# Designing a minibinder for a bacterial SnoaL-like domain-containing protein

Here is the target: MTDMSDIERLIAIEDIRVLKSRRDRACDTKDWDLYRALHADDHVSHNQGFERWDSADIMIENVKALLGKGRTTVHHSHTPDITFESATKAKGIWGMEDLIFDSETEELLIHGFGFYHETYEKRDGKWLFTSRQLKRTLVRTSPETKKA

And here is our starting binder: HKYTKKELKRARRAKRLAKANKTTFKNIAEALGIDDDDFFDFDDDDDDDDELDEKVYEFFLKLTEKLKKKLKDDDDDNYENFMPYLFLDSILNN

Folding the sequences together gives this model.
Amino acid sequence: MTDMSDIERLIAIEDIRVLKSRRDRACDTKDWDLYRALHADDHVSHNQGFERWDSADIMIENVKALLGKGRTTVHHSHTPDITFESATKAKGIWGMEDLIFDSETEELLIHGFGFYHETYEKRDGKWLFTSRQLKRTLVRTSPETKKA
Amino acid sequence: HKYTKKELKRARRAKRLAKANKTTFKNIAEALGIDDDDFFDFDDDDDDDDELDEKVYEFFLKLTEKLKKKLKDDDDDNYENFMPYLFLDSILNN
């Protein structure tokens, strides 16, 4: 079904790895222009705790609200399992760990573990995220909420 | 008079973001026994209505405080309620 040479597939895998690295860095350095640019306009976010977001414009507004000003974030993604549906469509499963801190107090609010299930599409020579779903396996939340 | 201009600006931002998540926050409000006042079904044309903005801000303050109390009363990490709480806290204070 997929007519990709071994070399083409390896290059695409590396391009997708770079794409993912850029998204994690963009979020953690709050480079929202880069973050938005990495996503297709019709990106779909499948969320736990929130509704599905059916565009990148909706997604970026919510991500900035949750993870932007006042929050210091760390996103680490690991060792992807990347497969191809075609030369221009791929899926990835990434192990991940994230931390969210209050920027002022440096209190750890979220320490989470799970797997990102993502899709990608190559458009105009560039790989873009087209969907994501974070499936949590463990989340630790701040005891500050339980004390205050 | 009751709220600062910054607080009302935060309420307008919260209003836009709540529309993207209206089923989620409506369900949380209902579970916590808070009247929704149809605030989630308002028209986009309402963005310049200070009285509506005050009602939205008060709703989110009430929702945030009740959600915080529920999280305090629960023994377990409750990601599904904690993430909405972090979301509201960020909007109302940042």

Every structure and outcome that follows is a computer prediction, with no laboratory measurement behind it.

## Methionine in place of Leu86, glutamate in place of Ser90

In the Met86, Glu90 variant, the binder's predicted hold on the target is far weaker. Both positions lie in the binder's fourth helix. Leu86 rests against the target's Arg71, Leu109 and Ile110; methionine keeps Ile110 but trades the other side-chain contacts for Ile100. Glu90 forms a salt bridge with target Arg71, yet loses serine's hydrogen bond to the Ala65 backbone, and the binder shifts. The start remains our working design.

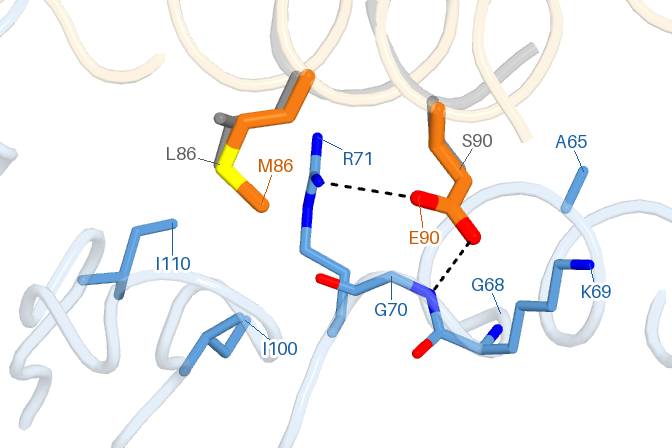
Binder mutations Met86 and Glu90 near target Ala65, Arg71, Ile100 and Ile110, with old side chains gray, new ones orange and target residues blue. In every panel, a dashed line is a polar contact in that particular model; only those that persist from model to model count as bonds in the text.

## Proline in place of Lys22, aspartate in place of Leu86, methionine in place of Phe87

Owing to Pro22, Asp86 and Met87, the modelled complex weakens drastically, and the binder cannot be placed reliably. Aspartate puts charge where leucine meets hydrophobic target residues, and proline may disturb the first helix, whose backbone bonds to target Glu51. Either could be responsible.

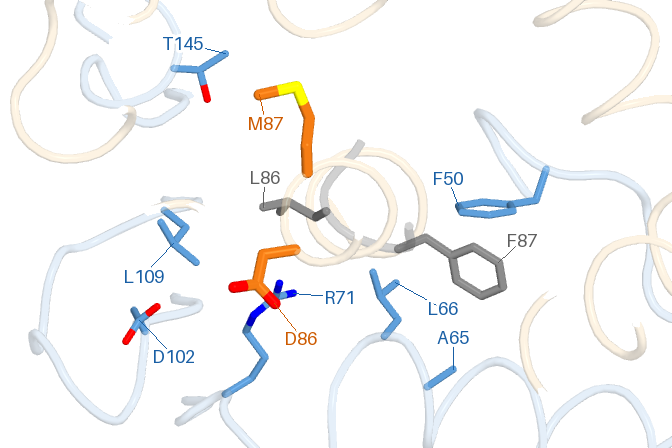
Binder Asp86 and Met87, overlaid on the earlier pose, near target Phe50, Leu66 and Leu109.

## Histidine in place of Ala20, lysine in place of Thr23, asparagine in place of Ser90

With His20, Lys23 and Asn90, predicted binding improves. In the first helix, histidine settles against target Ile58, which alanine only grazes, while Lys23 keeps the backbone bond to target Glu51 but loses threonine's side-chain bond. Asn90 retains the hydrogen bond to the target's Ala65 backbone, adds one to that of Lys69, and leans on Arg71. We cannot divide the credit, and all three enter the working design.

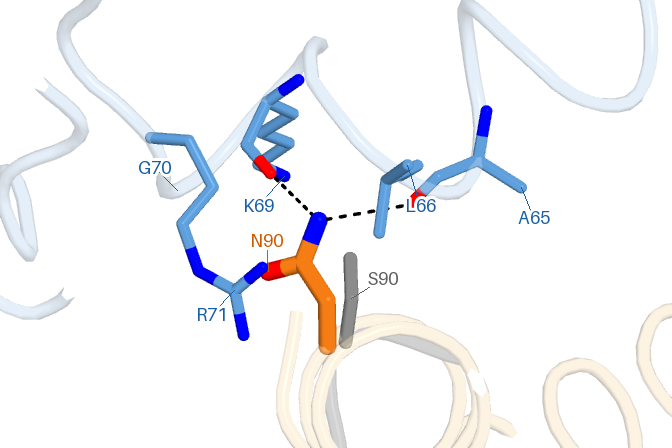
Binder Asn90 in place of serine, near target Ala65, Lys69 and Arg71.

## Asparagine in place of Leu86, tyrosine in place of Phe87, serine in place of Asn90

In the Asn86, Tyr87, Ser90 variant, the computed hold is far weaker, with no dependable placement. Serine undoes a recent mutation, and the others bring polar groups to the target's hydrophobic Ile110, Phe50 and Leu66. Burying such groups without partners is a plausible cost.

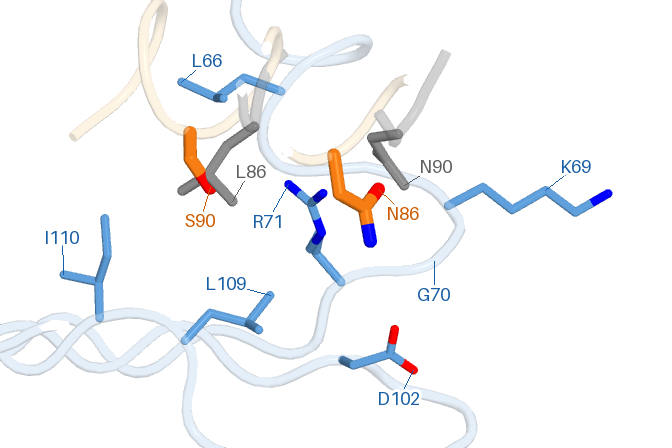
Binder Asn86 and Ser90, overlaid on the earlier pose, near target Lys69, Arg71 and Ile110.

## Tryptophan in place of Lys68, alanine in place of Glu80, tryptophan in place of Asn90

Owing to Trp68, Ala80 and Trp90, the predicted complex weakens. Trp68, in the third helix, finds target Thr145, but Ala80 largely lets go of target Gln48. Trp90 keeps the bond to the target's Lys69 backbone and loses the one to Ala65, along with the Arg71 contact. Its bulk may also explain why binder Ile91 leaves Ala65.

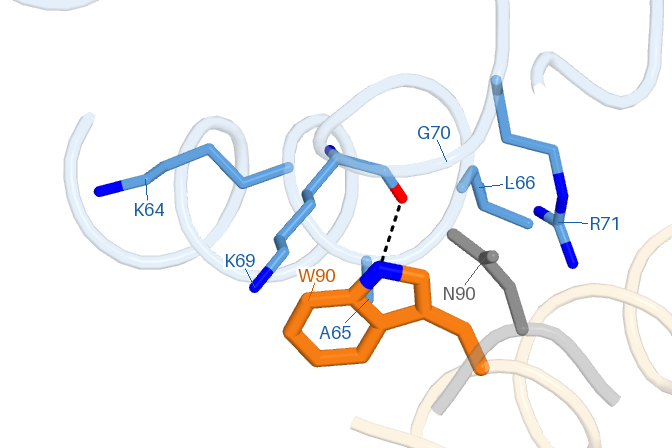
Binder Trp90 in place of asparagine, near target Ala65, Lys69 and Arg71.

## Arginine in place of Lys72, methionine in place of Phe87, arginine in place of Asn93

After Arg72, Met87 and Arg93 go in, computed binding improves. Arg72 lies against target Thr145, which lysine merely brushes. Met87 covers the same hydrophobic patch as phenylalanine, around target Phe50, Ala65 and Leu66. Position 93, previously without a steady partner, now forms a salt bridge with target Asp102, despite the like charge of Arg71 nearby. We carry all three forward. Met87 is evidently tolerated, which points to Pro22 or Asp86 for the earlier loss.

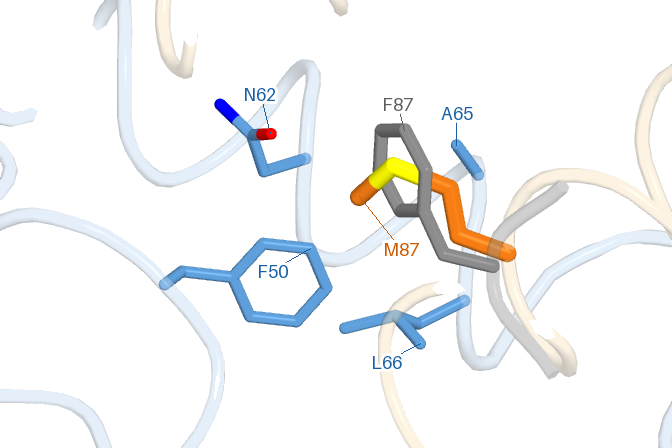
Binder Met87 in place of phenylalanine, near target Phe50, Asn62, Ala65 and Leu66.

## Glutamate in place of Leu86, phenylalanine in place of Ile91

In the Glu86, Phe91 variant, the expected hold is much weaker, and no trustworthy arrangement emerges. Again a charge replaces the leucine facing target Leu109 and Ile110, though phenylalanine might also crowd target Ala65.

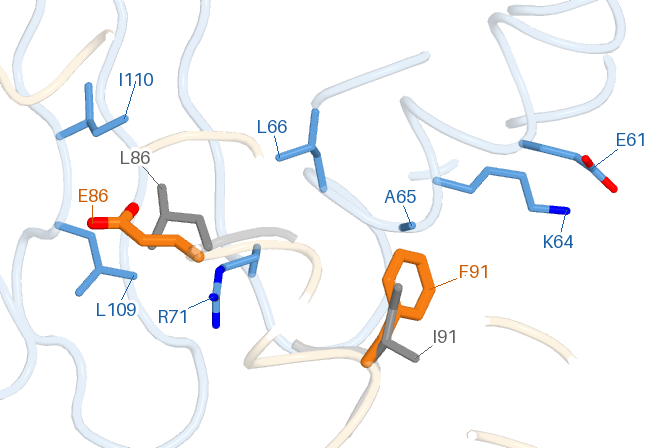
Binder Glu86 and Phe91, overlaid on the earlier pose, near target Ala65, Leu109 and Ile110.

## Arginine in place of Lys22, alanine in place of Lys23

With Arg22 and Ala23, the modelled complex holds about as before. Both positions still hydrogen-bond to target Glu51 through their backbones, which probably explains why these side chains can change. We keep the lysines.

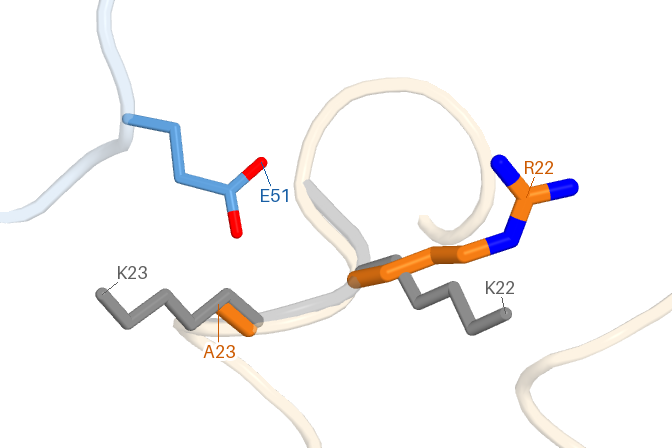
Binder Arg22 and Ala23 beside target Glu51.

## Leucine in place of Ala14, lysine in place of Asp89

Following Leu14 and Lys89, predicted binding improves. Position 14 has no lasting target contact either way. Reversing the charge at 89 exchanges a salt bridge with target Arg71 for one with Glu144, and binder Leu71 now meets neighboring target Thr145. Lysine seems the likelier contributor, although leucine could support the first helix. Both join the working design.

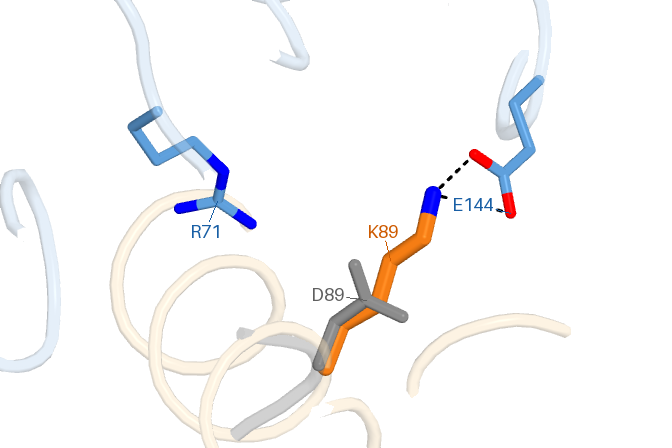
Binder Lys89 in place of aspartate, with target Arg71 and Glu144.

## Glutamate in place of Asp77, alanine in place of Lys89, tyrosine in place of Asn90

In the Glu77, Ala89, Tyr90 variant, the predicted hold is far weaker. Asp77, in a binder loop, bonds to target Thr141 and Lys146; the longer glutamate engages neither steadily. Alanine gives up the bridge to target Glu144, and tyrosine loses asparagine's bonds to the target backbone. The binder moves, plausibly because several polar anchors go together.

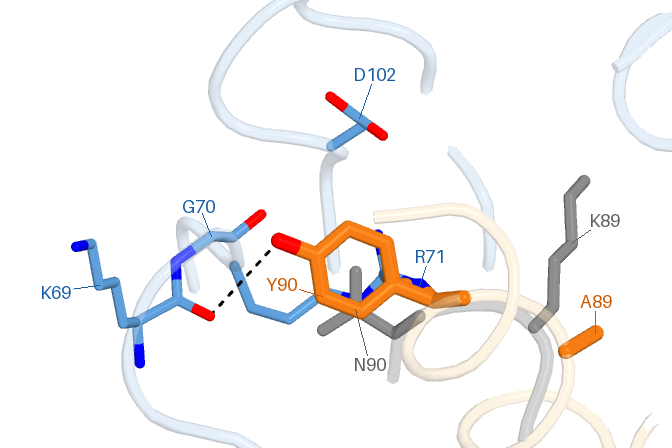
Binder Ala89 and Tyr90 near target Lys69, Arg71 and Asp102, with the old binder overlaid on the new pose.

## Lysine in place of Arg16, serine in place of Asn21, leucine in place of Met87

Owing to Lys16, Ser21 and Leu87, the computed complex weakens. Lysine preserves the salt bridge to target Glu61. But Asn21, in the first helix, rests on target Phe50 and hydrogen-bonds to Trp53 and Asn62, and serine appears too short for that job. Leu87 keeps the hydrophobic patch while also losing touch with target Asn62.

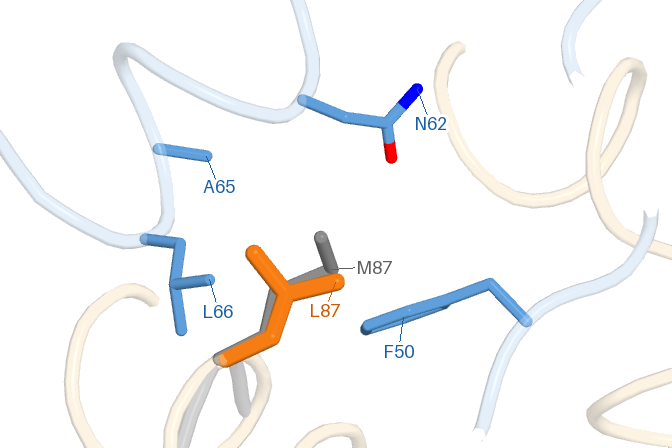
Binder Leu87 in place of methionine, near target Phe50, Asn62, Ala65 and Leu66.

## Glycine in place of Ala11, glutamine in place of Glu80, alanine in place of Asn81

After Gly11, Gln80 and Ala81, expected binding is essentially unchanged. Positions 11 and 81 have no steady target partners. Gln80 stays against target Gln48 and adds a hydrogen bond to the Gly49 backbone, without evident benefit. The working design stands.

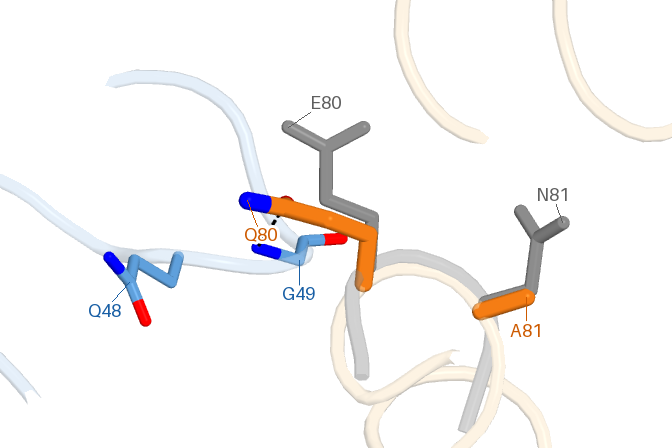
Binder Gln80 and Ala81, with target Gln48 and Gly49.

## Isoleucine in place of Leu17, glutamate in place of Asp73, phenylalanine in place of Tyr79

In the Ile17, Glu73, Phe79 variant, the modelled hold is about the same. Ile17 adds target Ala65 to leucine's contacts, and Glu73 loses a glancing touch on target Lys147. Phe79 spreads from target Val139 onto Gln48, Ile110 and Arg136. The added contacts bring no clear gain, and we adopt none of these mutations.

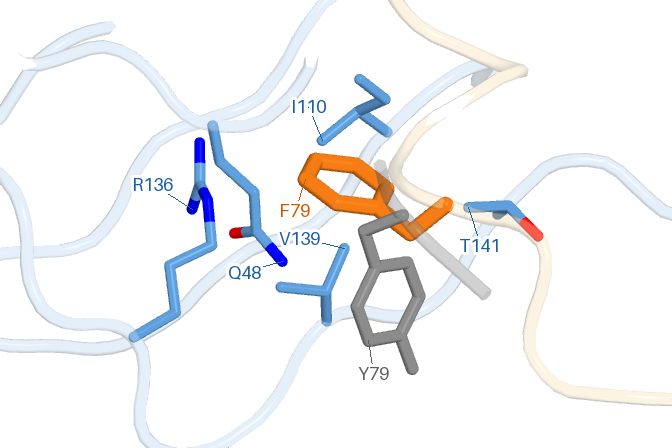
Binder Phe79 in place of tyrosine, near target Gln48, Ile110, Arg136 and Val139.

## Isoleucine in place of Leu17, phenylalanine in place of Tyr79

With only Ile17 and Phe79, the predicted complex again holds much as before. Their contacts recur, Phe79 also reaches target Thr141, and binder Glu80 leaves target Gln48. So Glu73 apparently masks no benefit, and tyrosine's hydroxyl looks dispensable. The working design stays.

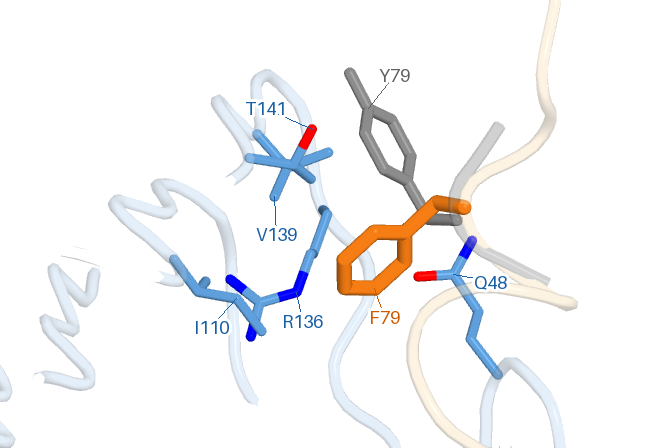
Binder Phe79 with target Gln48, Ile110, Arg136, Val139 and Thr141.

## Asparagine in place of Arg16, valine in place of Asn21, tryptophan in place of Lys68

After Asn16, Val21 and Trp68, computed binding falls sharply. Valine's side chain cannot make the hydrogen bonds to target Trp53 and Asn62. Asn16 loses the salt bridge to target Glu61, and Trp68 loses the one that Lys68 makes with target Glu144 in the working design. Any of these losses could matter.

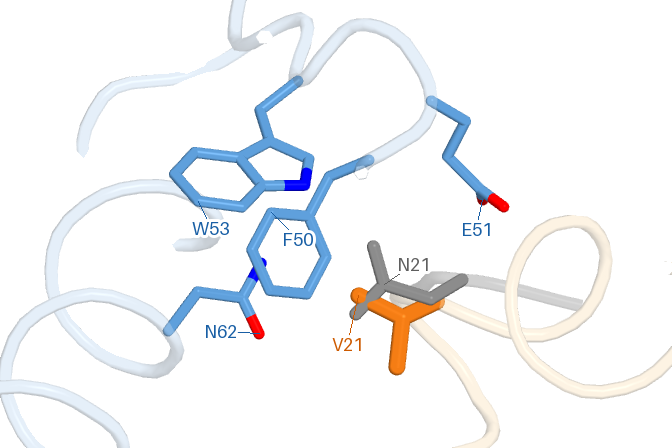
Binder Val21 in place of asparagine, near target Phe50, Glu51, Trp53 and Asn62.

## Alanine in place of Asn21, isoleucine in place of Leu86

In the Ala21, Ile86 variant, the expected hold is far weaker, and the binder shifts. Alanine abandons the target's Phe50, Trp53 and Asn62. Isoleucine still touches target Ile110 and picks up Val139, but the backbone bond to Arg71 disappears. Shape may matter at 86 as well as hydrophobicity, though Ala21 could account for the loss.

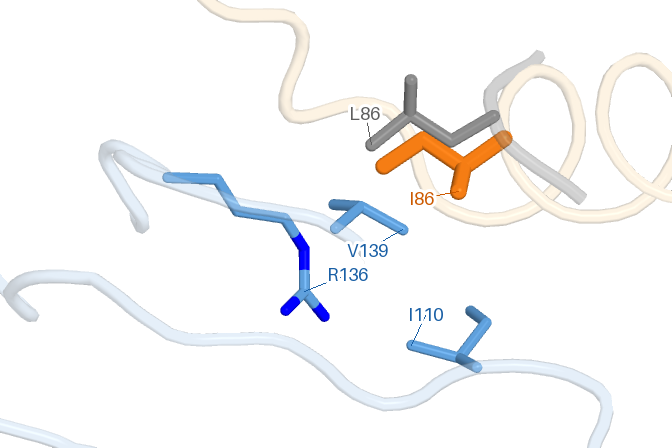
Binder Ile86 near target Ile110, Arg136 and Val139, with the old binder overlaid on the new pose.

## Valine in place of Thr24, tryptophan in place of Arg72, lysine in place of Arg93

With Val24, Trp72 and Lys93, the modelled complex is about as strong as before. Valine loses the hydrogen bonds to target Glu51 but lies against Gly49 and Phe50. Tryptophan trades target Thr145 and Lys146 for Ser142 and Pro143. Lys93 bridges to target Asp102 and Glu104, while binder Lys89 releases target Glu144. Gains and losses may cancel, and we keep the working design.

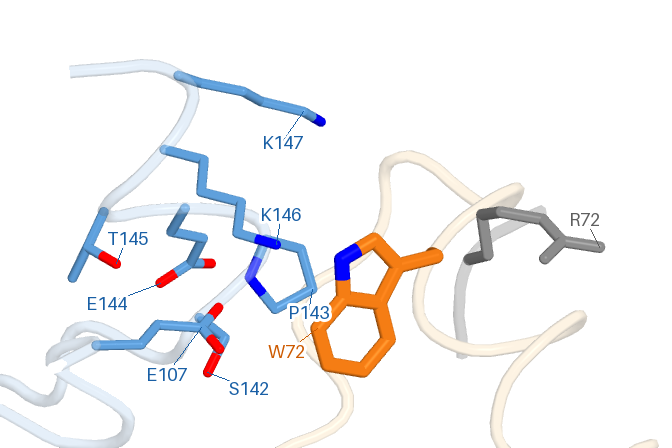
Binder Trp72 in place of arginine, near target Ser142, Pro143, Thr145 and Lys146.

## The design and its interface

Our best design carries Leu14, His20, Lys23, Arg72, Met87, Lys89, Asn90 and Arg93. It is predicted to bind far better than the start, with a confidently modelled interface.

Its sequence is: HKYTKKELKRARRLKRLAKHNKKTFKNIAEALGIDDDDFFDFDDDDDDDDELDEKVYEFFLKLTEKLKKKLRDDDDDNYENFMPYLMLKNILRN

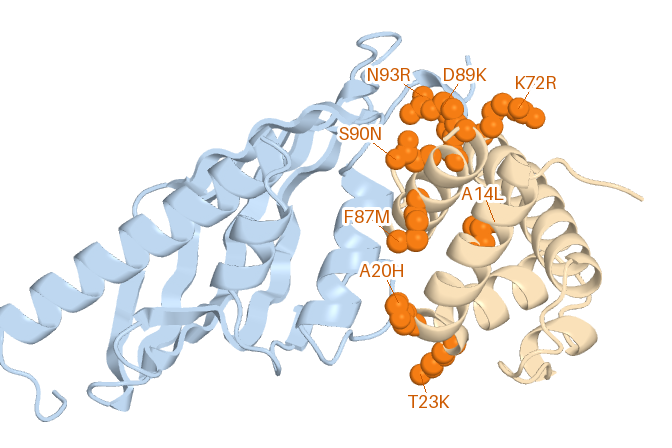
The whole final complex, target pale blue and binder pale orange, with side chains that differ from the start as orange spheres.

So what does this target want? Since the mutations come in groups, the answers are inferences. The predictions favor a hydrophobic center on the binder's fourth helix: Phe82, Met83, Leu86 and methionine or phenylalanine at 87, covering the target's Phe50, Leu66 and Ile110. Every candidate that replaces Leu86 fares far worse, even with another hydrophobic residue.

Around that center, they favor polar side chains of the right reach: binder Asn21 for target Trp53 and Asn62, Asn90 for the target backbone at Ala65 and Lys69, and Asp77 for target Thr141 and Lys146. Positive charges suit binder position 16, facing target Glu61, positions 68 and 89, facing Glu144, and position 93, facing Asp102. Binder positions 17, 22 to 24, 72 and 79 tolerate the swaps tried, apart from proline at 22.

The predictions argue against disturbing Leu86, removing the amide at 21, placing a large aromatic ring at 90, or stripping several polar anchors at once.